# Designing a nanobody against a Listeria DUF1433 protein

The target is a DUF1433 domain-containing protein from Listeria booriae.

Target sequence: MHNKNVEEEAYWDKQKERITLFLKYNYEGVDKITFEDTYKLPTGTVGIDGYVNDDKELDFSADIDSGMNFEAGGSTSAKLADMSKKEYRVKKKTVSDILKENNSINN

Starting nanobody, numbered sequentially along the chain: QVQLQESGGGLVQPGGSLRLSCSASGSLTIILLGGWYRQALGKQRELVANIVSDDNTIYIDSVKGRFTISRDNAKNMVYLQMNSLKPEDTAVYFCNAGVLLSPKGTEVELYWGQGTQVTVSS

Here is the predicted structure of the unmutated complex.
Amino acid sequence: MHNKNVEEEAYWDKQKERITLFLKYNYEGVDKITFEDTYKLPTGTVGIDGYVNDDKELDFSADIDSGMNFEAGGSTSAKLADMSKKEYRVKKKTVSDILKENNSINN
Amino acid sequence: QVQLQESGGGLVQPGGSLRLSCSASGSLTIILLGGWYRQALGKQRELVANIVSDDNTIYIDSVKGRFTISRDNAKNMVYLQMNSLKPEDTAVYFCNAGVLLSPKGTEVELYWGQGTQVTVSS
């Protein structure tokens, strides 16, 4: 018998790790991430709100399609968007893209 | 409060090996996104390697095939095995990690260690 609360905590721990990776690789100056409320949309999309660097004006919503893991969905405040790395201001790297670059053979 | 401490640096000849270790203090911490950066004299700090969820790893091209990052979450440790060292690997090496501050933590903080010197000289 497995514990439903443990499975839900493990799911969100995994998504928090993925969101942290996403913010670290796409934005400059991210030193701390605070996760706030989770939410569920009528479409089945789930997500979590948060902000960075103890500044609630640097806020984000991270959206996750039903049954999936976080990639790049959601929105950021204009102030957080201004922290985008130059090469990613228009298009952010997804978590899968970041991990794919890591798995390339280069021996 | 969490602290990261590096160890394992030192002086080594070209072609030699060193293993760097990074420990996180605190019994209620979980290390995420463990990584190693380096800063050579007069240069900017640069990424060397990151270990991410599910033990996937990221390396810069200049160290691929020579360096291996790993972690042991039970011991709150991140490691960097450095083989086939070259003079251009000489730098202060810094551990960097995201840390959840409790099992139910709402915060991930990114911490830096104080650095450990690696010197590769002929």

All structures and effects on binding described here are computed predictions, and none is a laboratory measurement.

## CDR3 and CDR1 against the target helix

Trial 1 makes the change G98→N in the binder's CDR3, and predicted affinity is higher. Glycine has no side chain and makes no steady contact, whereas asparagine packs against the target's helical T20 and K24 and hydrogen bonds to K24. The binder's N96 gives up its own bond to that lysine, so the gain probably comes from combining polar contact with new packing. N98 becomes part of the parent sequence, the best design so far.

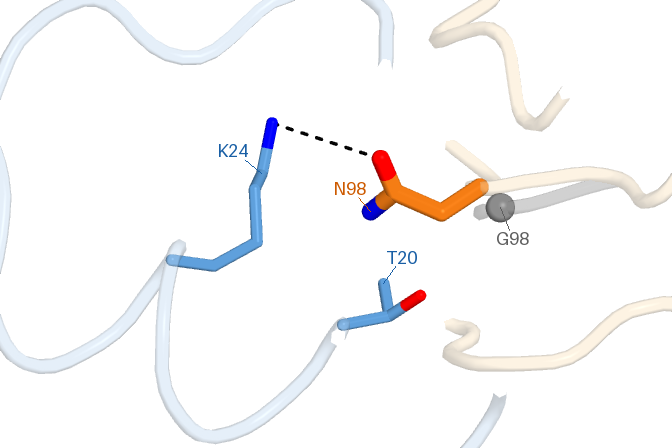
G98→N beside target T20 and K24, with the old side chain in gray, the new one in orange and target residues in blue. The close-ups each come from a single predicted structure, whose polar contacts are dashed; the text counts only contacts that most of the models share.

In trial 2, L32→Q in CDR1 ranks far lower than the parent sequence. Leucine rests on target E17, but glutamine hardly reaches it. The binder shifts, gaining packing through its L47 and I58 while its L33 leaves target L21 and its N98 stops packing on target K24. A glutamate has nonpolar carbons as well as a charged tip, and these may suit leucine better. L32 stays.

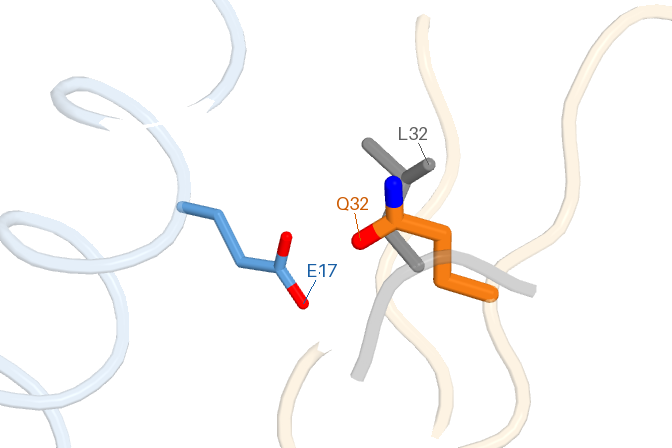
L32→Q near target E17, with the old binder superimposed on the new pose.

## CDR3 along the target strand

Computed binding goes down in trial 3, with E107→R in CDR3. The glutamate packs against K32 on the target's strand and forms a salt bridge with it. Arginine finds a hydrogen bond to target T34 and a salt bridge to target D54, but brings positive charge close to K32. Trading attraction for repulsion there seems to outweigh the new contacts, and E107 is retained.

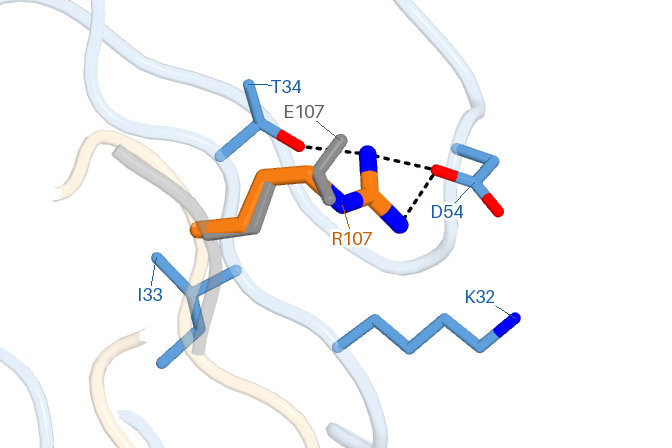
E107→R with target K32, I33, T34 and D54.

Trial 4 tests K104→R, also in CDR3, and the change is predicted to be strongly deleterious. The lysine has no steady partner on the target, yet with arginine the complex cannot be modelled with confidence. The charge is the same, and the contacts offer no explanation. The parent sequence keeps K104.

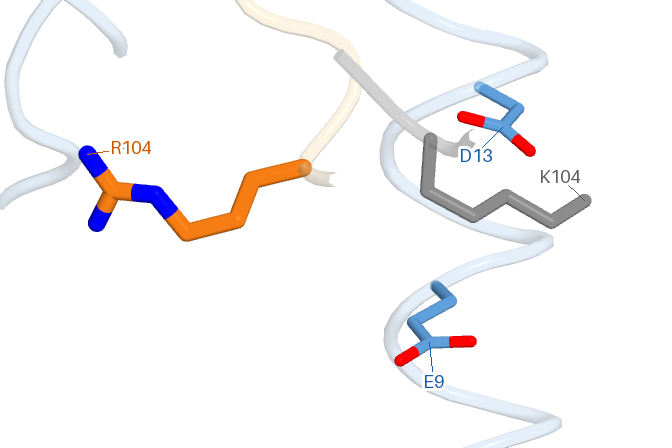
K104→R with target E9 and D13.

With V108→Y in trial 5, the modelled interface deteriorates sharply. This CDR3 valine pairs its backbone with target I33, as neighbouring strands do in a β-sheet, and its side chain packs against target F35. Tyrosine yields no reliable pose. Its ring may be too large for the space beside the paired backbones, and valine remains.

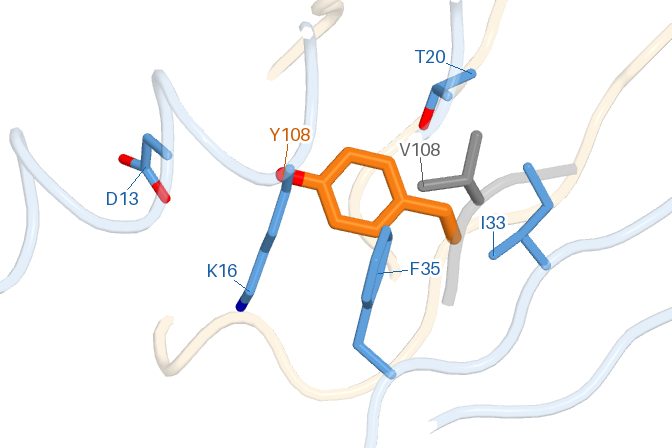
V108→Y among target D13, K16, T20, I33 and F35.

## CDR2 and binder position 106

Trial 6 introduces I58→E in CDR2, and predicted affinity is lower. Isoleucine packs against N102 in the target's C-terminal helix, while glutamate only grazes target N102 and N106. New contacts from binder V52 to target N102 and from binder N56 to target N103 do not make up the difference. The site appears to prefer nonpolar packing to a charged group that needs water or a partner, so I58 is kept.

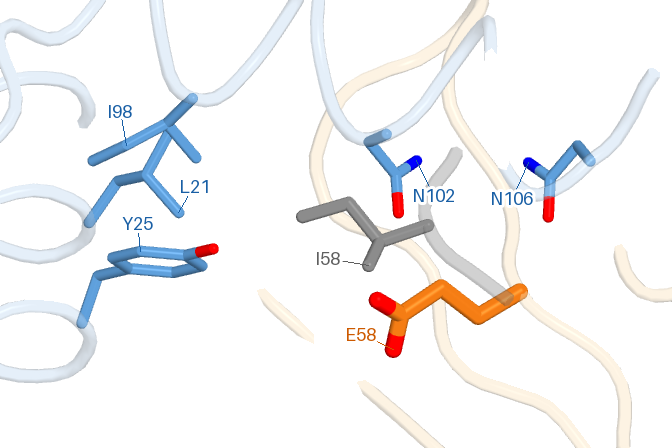
I58→E with target L21, Y25, I98, N102 and N106.

In trial 7, the CDR3 change T106→I ranks lower. Both residues make the same backbone hydrogen bond with target F35, so the contacts alone do not account for the result. Both are also β-branched, but isoleucine is larger and lacks the hydroxyl, which may matter at an exposed strand edge. The change is dropped.

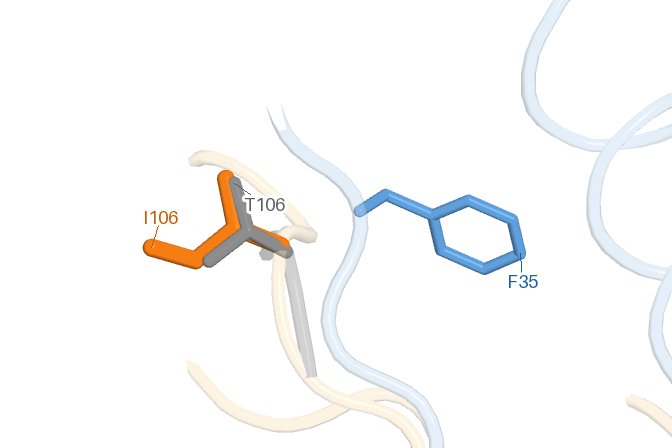
T106→I next to target F35.

D54→N in the binder's CDR2, trial 8, is predicted to be neutral. The aspartate lies near the like charge of target E17. Asparagine removes that repulsion but makes no steady contact, and binder N98 loses both its hydrogen bond and its packing with target K24. The effects may cancel, and the parent sequence is unchanged.

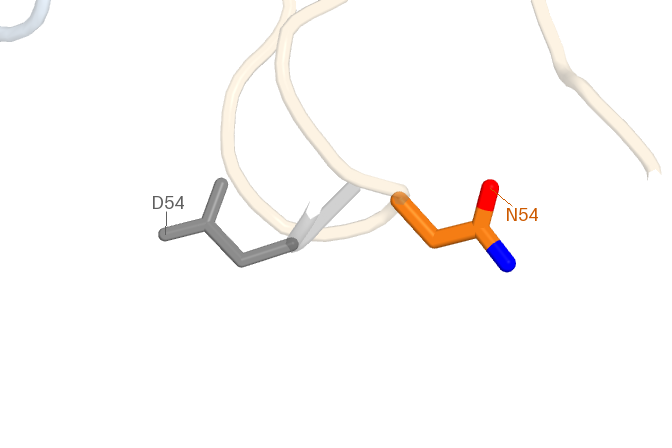
D54→N, with the old binder superimposed on the new pose and no target residue near enough to draw.

Trial 9 returns to binder position 106 with T106→N, and computed binding goes up. Asparagine preserves the backbone pairing with target F35, adds a side-chain hydrogen bond to that residue's backbone, and packs against it. Taken with the isoleucine result, this suggests that the position rewards a polar group able to reach the target's main chain. N106 is carried forward.

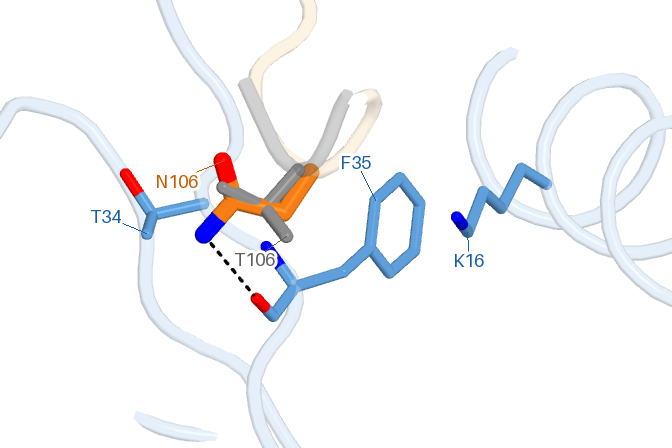
T106→N with target K16, T34 and F35.

In trial 10, D55→G in CDR2 ranks much higher. Neither residue contacts the target steadily, and the differences appear elsewhere. Binder L47 and N50 now pack against target Y25, and N50 also hydrogen bonds to it. Meanwhile, binder V52 loses its packing on target L21, binder N56 leaves target L99, and the salt bridge from framework R71 to target E17 disappears.

Glycine allows backbone angles that other residues resist, so it may let the loop settle in a way that brings the binder onto Y25. Removing a negative charge could also contribute. G55 joins the parent sequence.

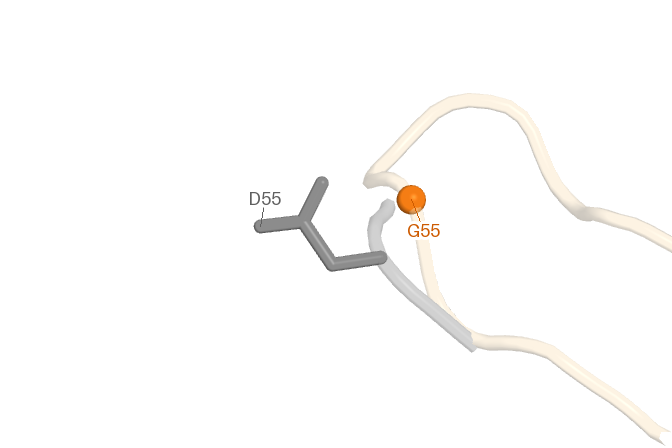
D55→G, with no target residue close enough to be shown.

## CDR1 and CDR3 between helix and strand

The modelled interface deteriorates severely in trial 11, with L33→W in CDR1. Leucine lies against T20 and L21 on the target helix, and tryptophan leaves the binder without a dependable pose. Although both are hydrophobic, the broad, rigid indole probably cannot fit where leucine does. L33 is retained.

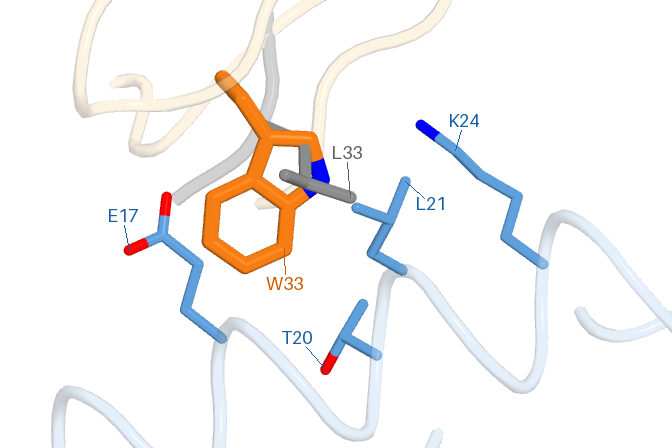
L33→W with target E17, T20, L21 and K24.

Trial 12 makes the CDR3 change L110→I, and predicted affinity is much lower. Leucine packs against D31 in a target loop and pairs with its backbone. Isoleucine keeps both interactions and also touches target K24. Elsewhere, binder V52 gains packing on target E17 and binder E109 forms a salt bridge with target K32, while binder N50 stops packing on target Y25.

These contacts do not readily explain so large a drop, though branching nearer the backbone might strain the fit. Added contacts need not mean a better design, and L110 stays.

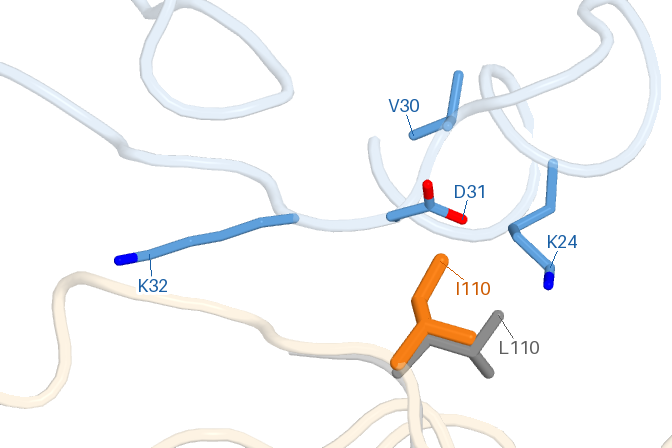
L110→I with target K24, V30, D31 and K32.

L100→R in CDR3 leaves computed binding about the same in trial 13. Leucine only brushes target D13, whereas arginine forms a salt bridge with it. Binder E107 gains packing on target T34, but the backbone of binder G105 loses its hydrogen bond to target K16. That loss may offset the bridge, or the bridge may be worth little in competition with water. The change is not adopted.

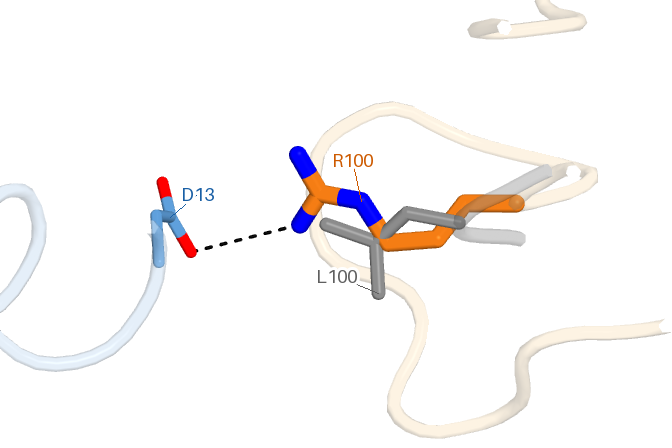
L100→R beside target D13.

In trial 14, V108→L is predicted to be highly deleterious. The binder's valine provides backbone pairing with target I33 and packing on target F35, while leucine, like tyrosine, gives no trustworthy model of the complex. Since one extra carbon is enough to do this, the site probably needs valine's small size or its strand-favoring β-branch. V108 remains.

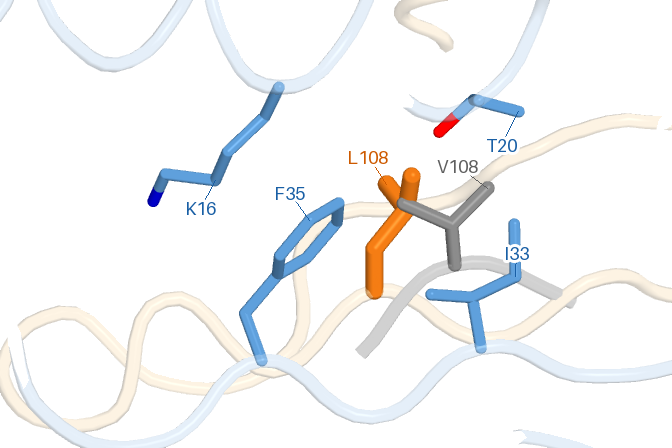
V108→L with target K16, T20, I33 and F35.

## Around target L21, K24 and Y25

Trial 15 tests I58→T in CDR2, which ranks far lower. In the current parent sequence, isoleucine packs against target Y25, L99 and N102. Threonine makes only a glancing contact with target E101, and binder N50 loses both its packing and its hydrogen bond with Y25. As with glutamate, a polar replacement seems unable to fill this largely nonpolar site between target helices. I58 is kept.

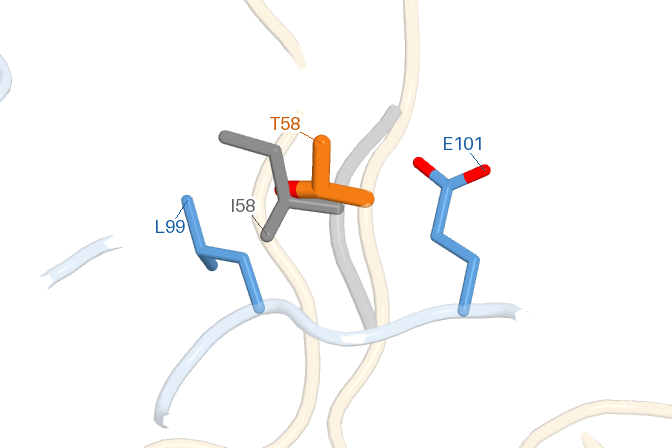
I58→T near target L99 and E101, with the old binder superimposed on the new pose.

With V52→L in CDR2, trial 16, the modelled interface improves. Valine sits at the limit of contact with target E17, L21 and L99, and the longer leucine packs against E17 and L99, apparently closing a gap. Binder K64 also meets target N103, and binder N96 regains its hydrogen bond to target K24, although binder N50 no longer packs on target Y25. L52 enters the parent sequence.

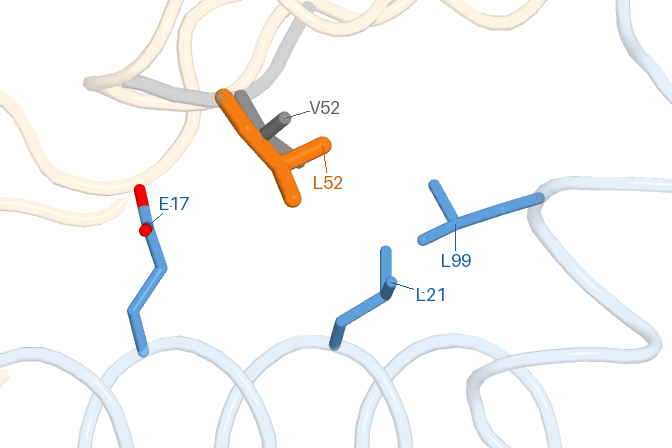
V52→L with target E17, L21 and L99.

Computed binding goes down steeply in trial 17, with L33→N in CDR1. In place of leucine's packing on target T20 and L21, asparagine gives no pose that can be relied on. It is close to leucine in size but polar. Together with the tryptophan result, this suggests that the site needs both nonpolar character and moderate size, so L33 stays.

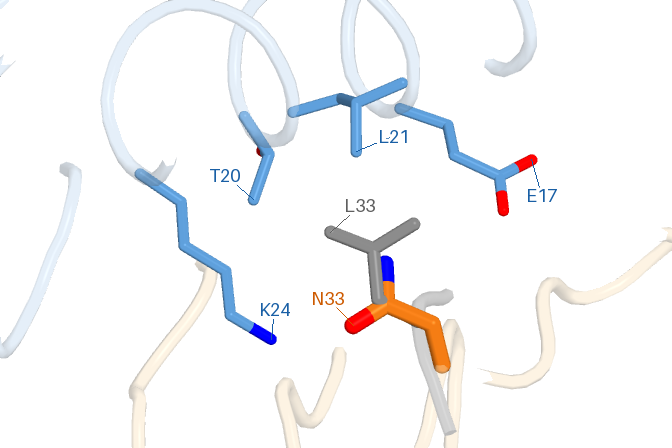
L33→N with target E17, T20, L21 and K24.

In trial 18, L110→Y in CDR3 makes predicted affinity far lower. Tyrosine still packs on target D31, and it adds packing and a hydrogen bond with target K24, but leucine's backbone bond to D31 is gone. Also lost are the contacts of binder L33 with target T20, binder K64 with target N103, and binder N96 with target K24. Both replacements at this position press on K24, so they may crowd a site that leucine fits. The change is discarded.

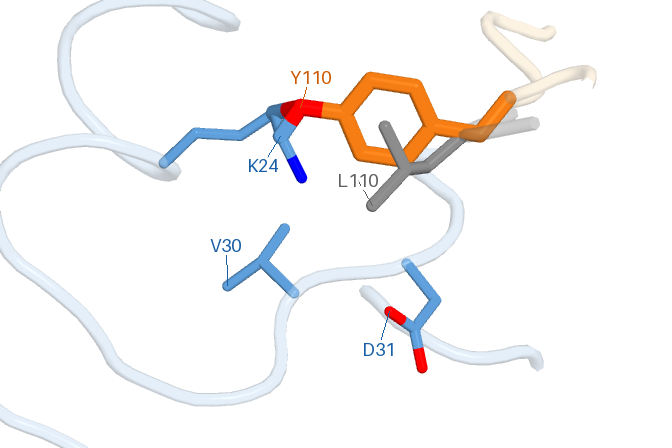
L110→Y with target K24, V30 and D31.

## What the predictions favor at this interface

The best design is the one from trial 16. It carries G98→N, T106→N, D55→G and V52→L, ranks far higher than the starting nanobody, and has a confidently predicted interface.

Final sequence: QVQLQESGGGLVQPGGSLRLSCSASGSLTIILLGGWYRQALGKQRELVANILSDGNTIYIDSVKGRFTISRDNAKNMVYLQMNSLKPEDTAVYFCNANVLLSPKGNEVELYWGQGTQVTVSS

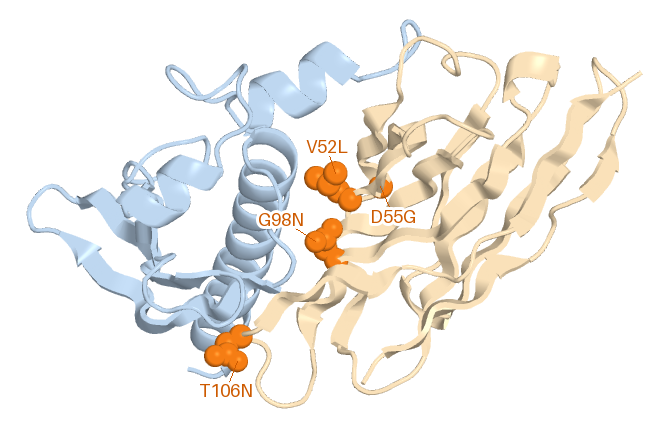
The final complex, with the target in pale blue, the binder in pale orange and side chains that differ from the start as orange spheres.

Along the target's D31 to F35 segment, the predictions favor a CDR3 that pairs backbone to backbone through binder positions 106, 108 and 110. They prefer a polar amide at 106, a compact valine at 108 and leucine at 110, with an acidic residue at 107 facing target K32.

On the target helices, they favor aliphatic side chains of well-matched size: binder L32 on E17, L33 on T20 and L21, L52 on E17 and L99, and I58 on Y25, L99 and N102. Binder asparagines supply hydrogen bonds, from positions 96 and 98 to target K24 and from 50 to target Y25. Glycine is preferred to aspartate at binder position 55, probably for its effect on the loop.

The predictions argue against polar residues at binder positions 32, 33 and 58, large aromatics at 33, 108 and 110, and positive charge at 107. Even conservative changes at 104, 108 and 110 are costly in the models, while neutralizing 54 or adding a salt bridge from 100 brings no predicted gain.